The target is the Cryptic loci regulator 2 N-terminal domain-containing protein from Aureobasidium.

Target sequence: MSTIKVDLSAPIYPSDGTGIVPNKPNERVEPDDEILRALSHALNRKMREAAKAGIIALRDELGTAEYDFVGNLPSGYTYVRRGRAAPDTRRDIRIYGHPSGGFFESGAKFMPHVVAMMMLYPSYCCCKLCEQMRAIDARA

Starting nanobody, numbered sequentially along the chain: QVQLVESGGGLVRTGGSLRLSCAASGSNSRILSAKWYRQAPGLQREWIATIDILGDANYASSVEGRFTGSRENEETVYLYLNNLEPEDTAVYYCEVTVGRGRLSYWGQGTQVTVSS

Predicted structure:
């Protein structure tokens, strides 16, 4: 079993991150290490689940190796923690930077957008924020 | 060349359920992601659900909690419609993105009619 190290902030990955982080007094920017580990675990779990189910479309796009996200989030995306004194670390995170102005509430919610960037084609993203943004544009 | 067929529509009473199916065929017709839309008479087409490359689904607020999207296999996705209301009456369409070339294809639509 091989492992591929991926730095999502590297210039080869197209990112749509805006760099915008709301200035909220109950939120603080966190180092990326924790969220990158969560993203690695979530992607590798999904790839194993797809392989068990006989679904190979994801493997065709990403290969068969496991992923280890290192370095930083995609350019323009910022991991923050909401609200309260440690130690509560789960439900209270946000990932800002999406062009919609919205945020992701977890690594799992962010993962489809991350995969679209890894495929070098973020315009194909099917995450909830992308779909909501497209739905608003189609109404106009 | 890939062809899509939606099926599973029909007439159902308020509170009823249906399962819509979107099946791709042709060479290299593996589905990467699928989107469901609906269009009621006189209204614009509305996005209602997406099944992403990871197999997870996202929903418009108008259907969240009542509709469930899932992948059956490489060529077929489903949309389960539960607790249907007359306002859900529409033609339902799927749009799929297939793996090679990342091209998108649309089906012809399947009619769902919900009676009182």
């Amino acid at each position: 079993m091989s492992t591929i190290k991926v730095d999502l902030s590297a210039p080869i990955y197209p990112s749509d991150g805006t760099g915008i982080v709301p200035n909220k007094p109950n939120e603080r920017v966190e180092p990326d290490d924790e969220i990158l580990r969560a993203l690695s675990h979530a992607l590798n779990r999904k790839m194993r689940e797809a392989a068990k189910a006989g679904i190979i479309a994801l493997r065709d796009e990403l290969g068969t190796a496991e992923y280890d996200f290192v370095g930083n989030l995609p350019s323009g995306y910022t991991y923050v923690r909401r609200g309260r004194a440690a130690p509560d670390t789960r439900r209270d995170i946000r990932i800002y930077g999406h062009p919609s102005g919205g945020f992701f509430e977890s690594g799992a919610k962010f993962m489809p957008h991350v995969v679209a960037m890894m495929m070098l084609y973020p315009s194909y993203c099917c995450c909830k924020l992308c779909e909501q943004m497209r739905a608003i544009d189609a109404r106009a | 060349q890939v062809q899509l067929v939606e099926s599973g529509g029909g007439l159902v009473r308020t509170g009823g359920s249906l399962r819509l199916s979107c099946a791709a065929s042709g060479s290299n017709s593996r589905i990467l992601s699928a989107k469901w839309y609906r269009q009621a008479p006189g209204l614009q087409r509305e996005w209602i659900a997406t099944i992403d490359i990871l197999g997870d689904a996202n929903y418009a607020s108008s259907v969240e909690g009542r509709f469930t999207g899932s992948r059956e296999n490489e060529e077929t996705v489903y949309l389960y419609l539960n607790n249907l209301e007359p306002e859900d009456t529409a033609v339902y369409y799927c749009e799929v993105t297939v793996g090679r070339g990342r091209l998108s294809y649309w089906g012809q639509g399947t009619q769902v009619t919900v009676s009182s």

All structures and binding effects described here are computed predictions, not laboratory measurements.

Problem: The binder's Ile53, in CDR2, rests against target Leu58 and Glu61. Is I53K predicted to be an improvement or a regression over the template, the best design so far?

Solution: A large regression. The variant finds no reliable pose, so its contacts are unknown. Burying a charge beside Leu58 may cost more than nearby Glu61 can repay.

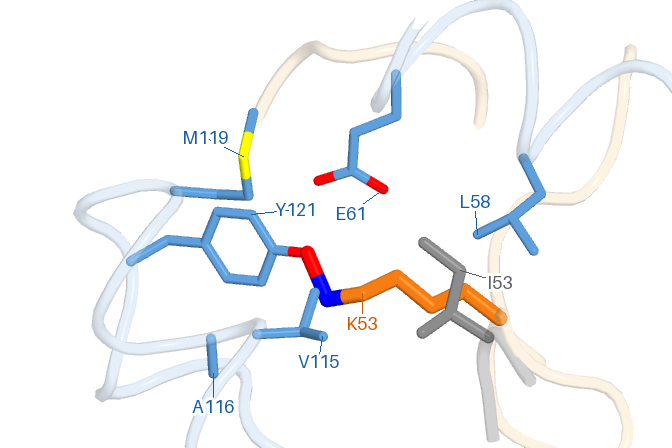
I53K near target Leu58 and Glu61, with the old side chain gray, the new one orange and target residues blue. Dashes in these pictures mark polar contacts in a single prediction; the text goes by what most predictions agree on, which may be fewer bonds.

Problem: The binder's Leu54, in CDR2, touches target Lys46, Leu58, Met111 and Pro112. What happens to predicted binding with L54Y?

Solution: It improves greatly, and this variant becomes the template. Tyrosine touches the same four residues, but its broad ring may fill this mostly nonpolar site better. Binder Ile53 also gains target Ala57, while a few other contacts lapse.

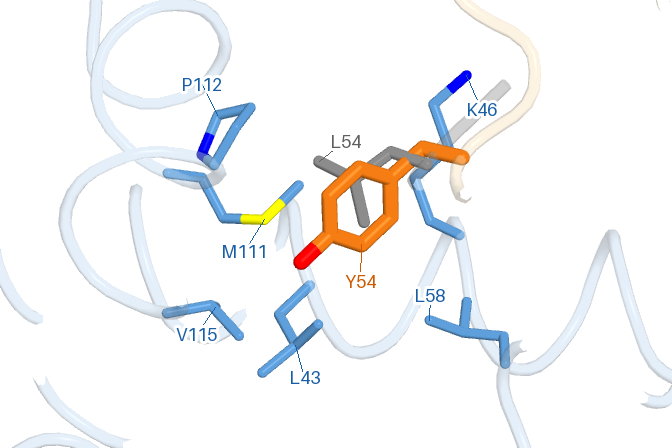
L54Y among target Lys46, Leu58, Met111 and Pro112.

Problem: The binder's Tyr54 now occupies that site. How would you describe the predicted impact of Y54I?

Solution: Strongly negative. Isoleucine keeps three partners but loses target Leu58, suggesting that hydrophobicity needs the right size and shape here.

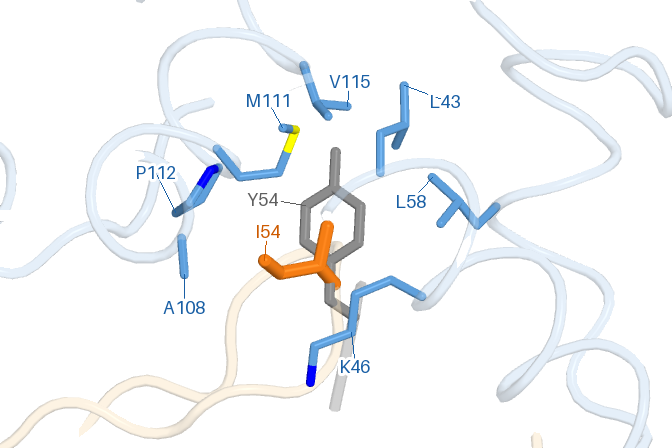
Y54I among target Lys46, Leu58, Met111 and Pro112.

Problem: The binder's Arg30, in CDR1, touches target Ile56 and Ala57 and forms a salt bridge with Asp60, while Tyr54 fills its site. Is R30N+Y54L a predicted improvement or regression?

Solution: A large regression. Asn30 only grazes Ile56 and Asp60, and Leu54 misses target Lys46. Undoing the tyrosine probably accounts for much of the loss, while the share of R30N is unknown.

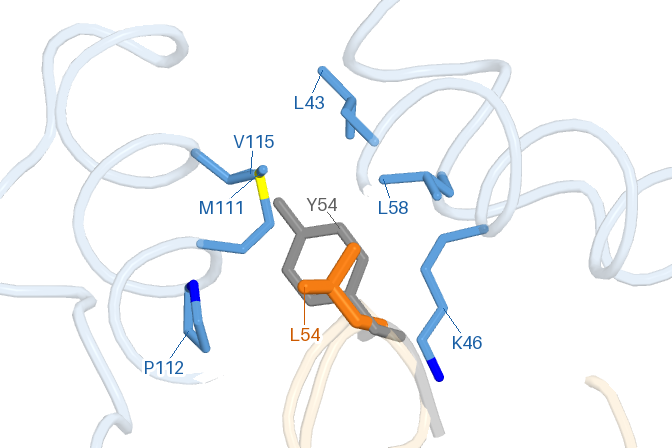
Y54L among target Lys46, Leu58, Met111 and Pro112.

Problem: The binder's Lys35, in CDR1, forms a salt bridge with target Glu131, close to positive Arg134. Its Asp56, in CDR2, pairs with target Lys46. What happens to modelled binding with K35P+D56P?

Solution: It deteriorates sharply. Pro35 touches target Cys126 and Pro56 touches target Ala108 and Lys109, but both salt bridges vanish, as does binder Thr50's hydrogen bond to Glu131. Lost charge pairs or backbone strain from either proline could be responsible.

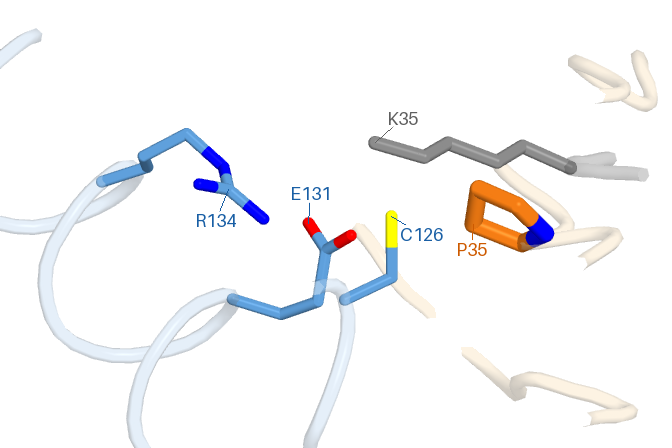
K35P near target Cys126, Glu131 and Arg134.

Problem: The binder's Asn58, in CDR2, touches target Lys128 and hydrogen-bonds to the backbone of Cys126. Its Arg100, in CDR3, has no lasting contact. What is the predicted impact of N58V+R100K?

Solution: Positive, and both changes enter the template. Val58 gives up the hydrogen bond but lies against Lys128 and target Glu131, perhaps on their hydrocarbon stems. Lys100 makes no lasting contact either. Valine is the likelier cause, though this step cannot separate the two.

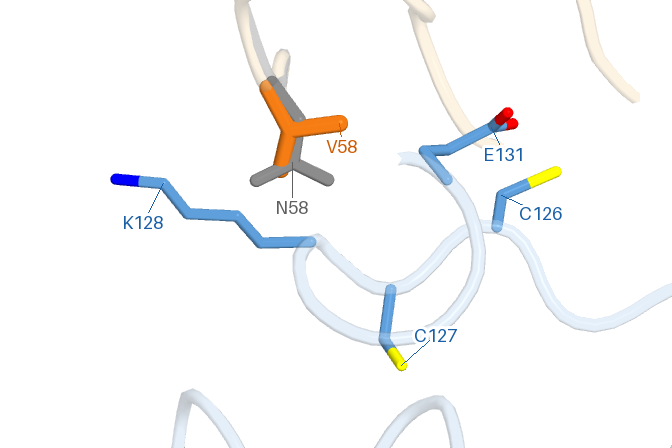
N58V near target Cys126, Lys128 and Glu131.

Problem: The binder's Arg30 meets target Ile56 and Asp60. Its Arg102, in CDR3, forms a salt bridge with target Glu61, hydrogen-bonds to Tyr121 and leans on Tyr121 and Tyr124. Is R30N+R102Y a predicted improvement or regression?

Solution: A regression. Asn30 makes only faint contact. Tyr102 hydrogen-bonds to Glu61 and keeps Tyr124 but loses Tyr121. Two salt bridges disappear together, and either change may contribute.

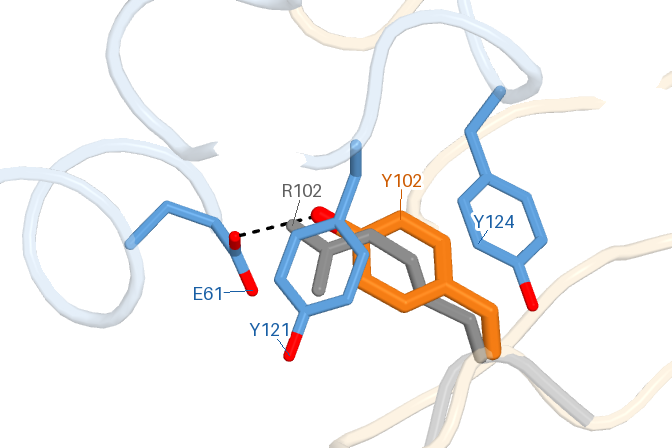
R102Y near target Glu61, Tyr121 and Tyr124.

Problem: The binder's Leu32, in CDR1, touches target Glu61, and its Lys35 pairs with target Glu131. What happens to predicted binding with L32I+K35E?

Solution: It deteriorates sharply. Ile32 scarcely reaches Glu61, and Glu35 puts a negative charge beside Glu131. Turning attraction into repulsion is the likely main cause, although neither change is tested alone.

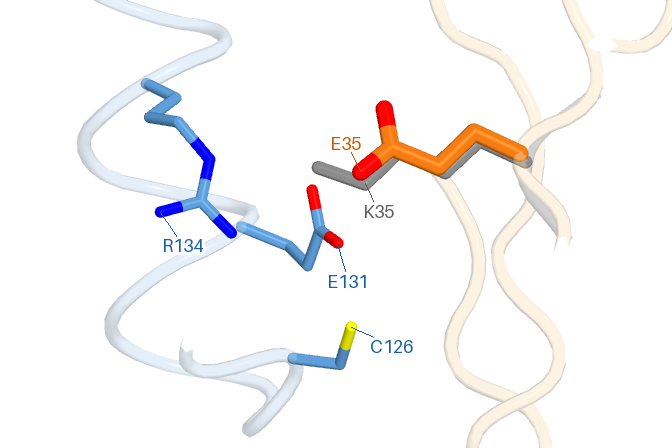
K35E near target Cys126, Glu131 and Arg134.

Problem: The binder's Arg30 meets target Ile56 and Asp60, and its Tyr54 sits among target Lys46, Leu58, Met111 and Pro112. How would you describe the computed impact of R30W+Y54E?

Solution: Strongly negative, with no dependable pose. A carboxylate probably suits the largely nonpolar site poorly despite Lys46, but the bulky tryptophan could also be at fault.

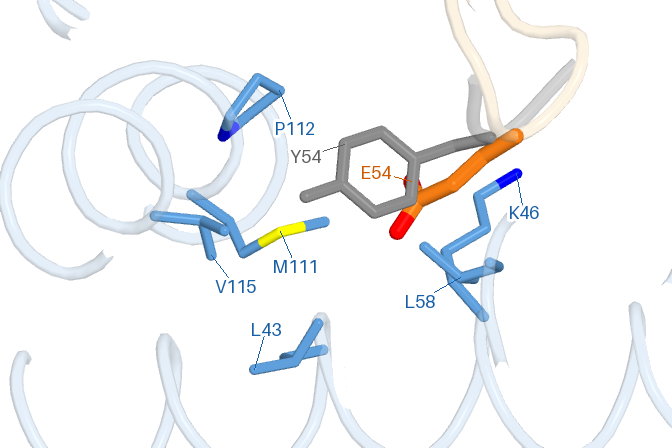
Y54E, laid onto the template's pose, among target Lys46, Leu58, Met111 and Pro112.

Problem: The binder's Ile31, in CDR1, only brushes target Ala57. Is I31F a predicted improvement or regression?

Solution: Neither; it performs on par, and the template stays. Phenylalanine also just brushes Ala57, so its ring apparently finds little to hold. Binder Arg71 loses contact with target Ile55 at no evident cost.

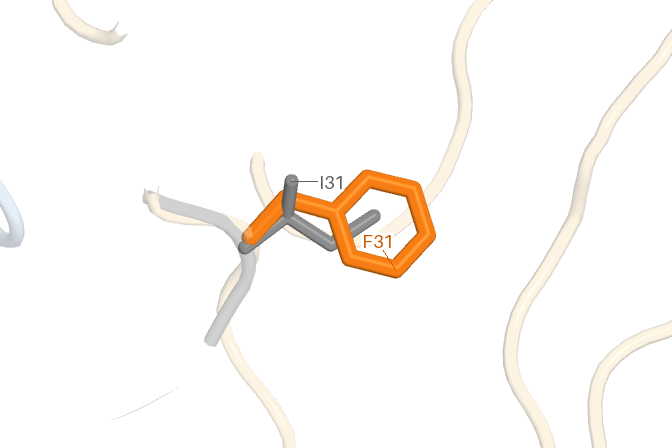
I31F, with no target residue close enough to be drawn.

Problem: The binder's Asp56 pairs with target Lys46, and its Val58 touches target Lys128 and Glu131. What happens to predicted binding with D56N+V58N?

Solution: It deteriorates. Asn56 reduces the salt bridge to a hydrogen bond, and Asn58 regains the backbone of target Cys126 but leaves Glu131. This fits a preference for charge at 56, nonpolar contact at 58, or both.

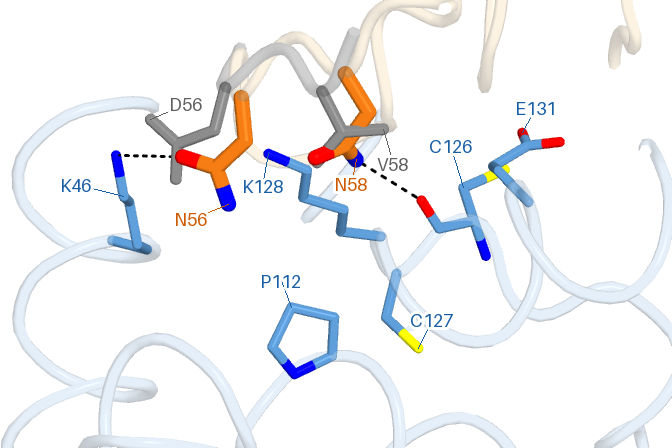
D56N+V58N near target Lys46, Cys126, Lys128 and Glu131.

Problem: The binder's Arg30 rests on target Ile56 and pairs with Asp60. What is the predicted impact of R30K?

Solution: Negligible, so arginine stays. Lysine keeps Ile56 but loses the salt bridge, which suggests that this particular pair is dispensable.

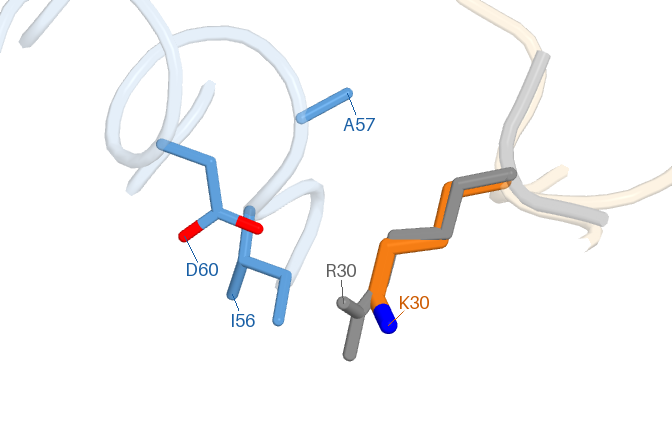
R30K near target Ile56, Ala57 and Asp60.

Problem: The binder's Leu32 touches target Glu61. Is L32F a predicted improvement or regression?

Solution: Neither, and leucine stays. Phenylalanine keeps the same partner, so the extra bulk seems merely tolerated. A new hydrogen bond from binder Lys100 to the backbone of target Asp60 brings no evident gain.

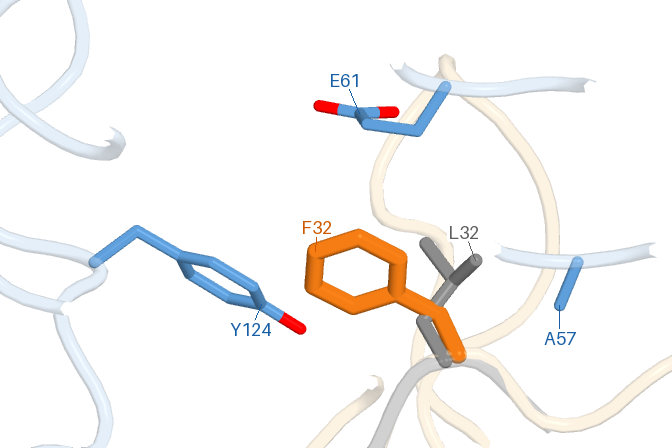
L32F near target Ala57, Glu61 and Tyr124.

Problem: The binder's Ile53 lies against target Ala57, Leu58 and Glu61. What happens to modelled binding with I53H?

Solution: It deteriorates sharply. Histidine retains only Leu58. Together with I53K, this suggests that the site prefers a compact hydrocarbon side chain to a polar one.

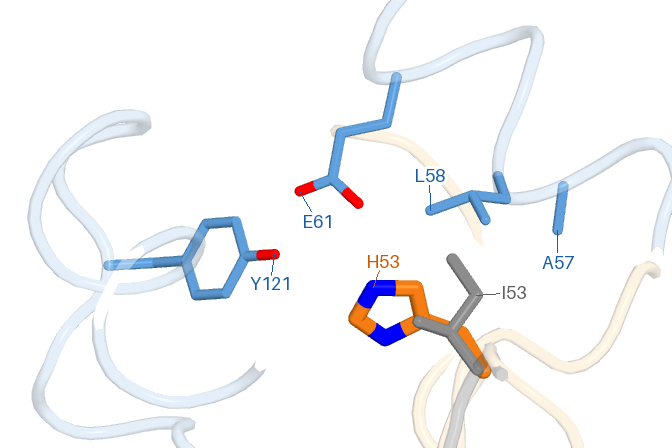
I53H near target Ala57, Leu58 and Glu61.

Problem: The binder's Tyr59, in CDR2, only skims target Lys128. How would you describe the predicted impact of Y59H?

Solution: Negligible, and tyrosine stays. Histidine's contact is just as faint, so the position probably contributes little.

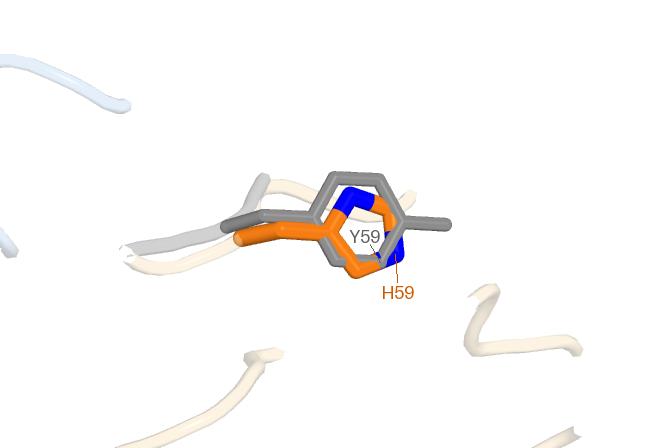
Y59H, with no target residue close enough to be drawn.

Problem: The binder's Ile31 has only its slight contact with target Ala57. Is I31M a predicted improvement or regression?

Solution: Neither, and isoleucine stays. Flexible methionine reaches no new partner, and binder Arg71 again leaves target Ile55. As with I31F, the position seems too peripheral to matter.

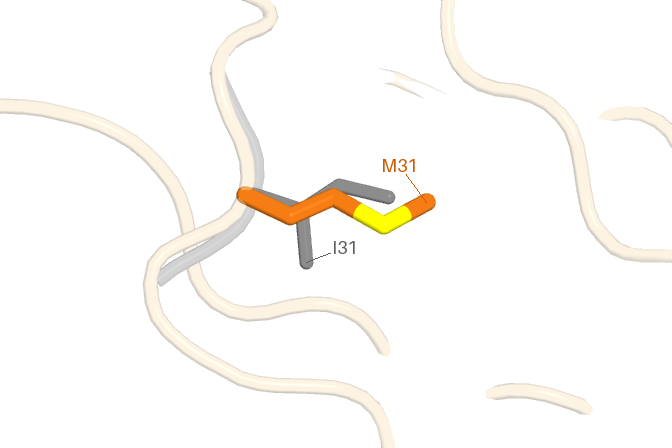
I31M, with no target residue close enough to be drawn.

The best design carries L54Y+N58V+R100K. It is predicted to bind far better than the start, with moderate confidence in the modelled interface.

Final sequence: QVQLVESGGGLVRTGGSLRLSCAASGSNSRILSAKWYRQAPGLQREWIATIDIYGDAVYASSVEGRFTGSRENEETVYLYLNNLEPEDTAVYYCEVTVGKGRLSYWGQGTQVTVSS

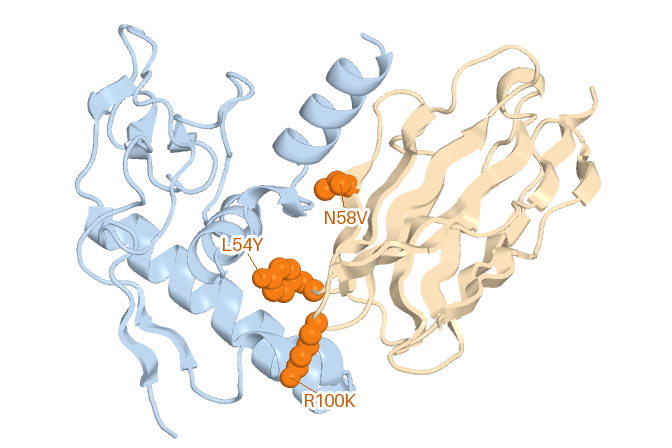
The final complex, with the target pale blue, the binder pale orange and the changed side chains as orange spheres.

The predictions most clearly favor two neighboring CDR2 residues: isoleucine at 53 against target Ala57, Leu58 and Glu61, and tyrosine at 54 among target Lys46, Leu58, Met111 and Pro112. They disfavor lysine or histidine at 53 and smaller aliphatic side chains at 54.

On the weaker evidence of paired changes, they favor valine at 58 against target Lys128 and Glu131, and complementary charges: binder Lys35 for target Glu131, Asp56 for Lys46, and Arg102 for Glu61 beside Tyr121 and Tyr124. Negative charge at 35 or 54 and prolines at 35 and 56 are best avoided. Lysine at 30, phenylalanine at 32 and the changes tried at 31 and 59 are tolerated but offer no predicted gain.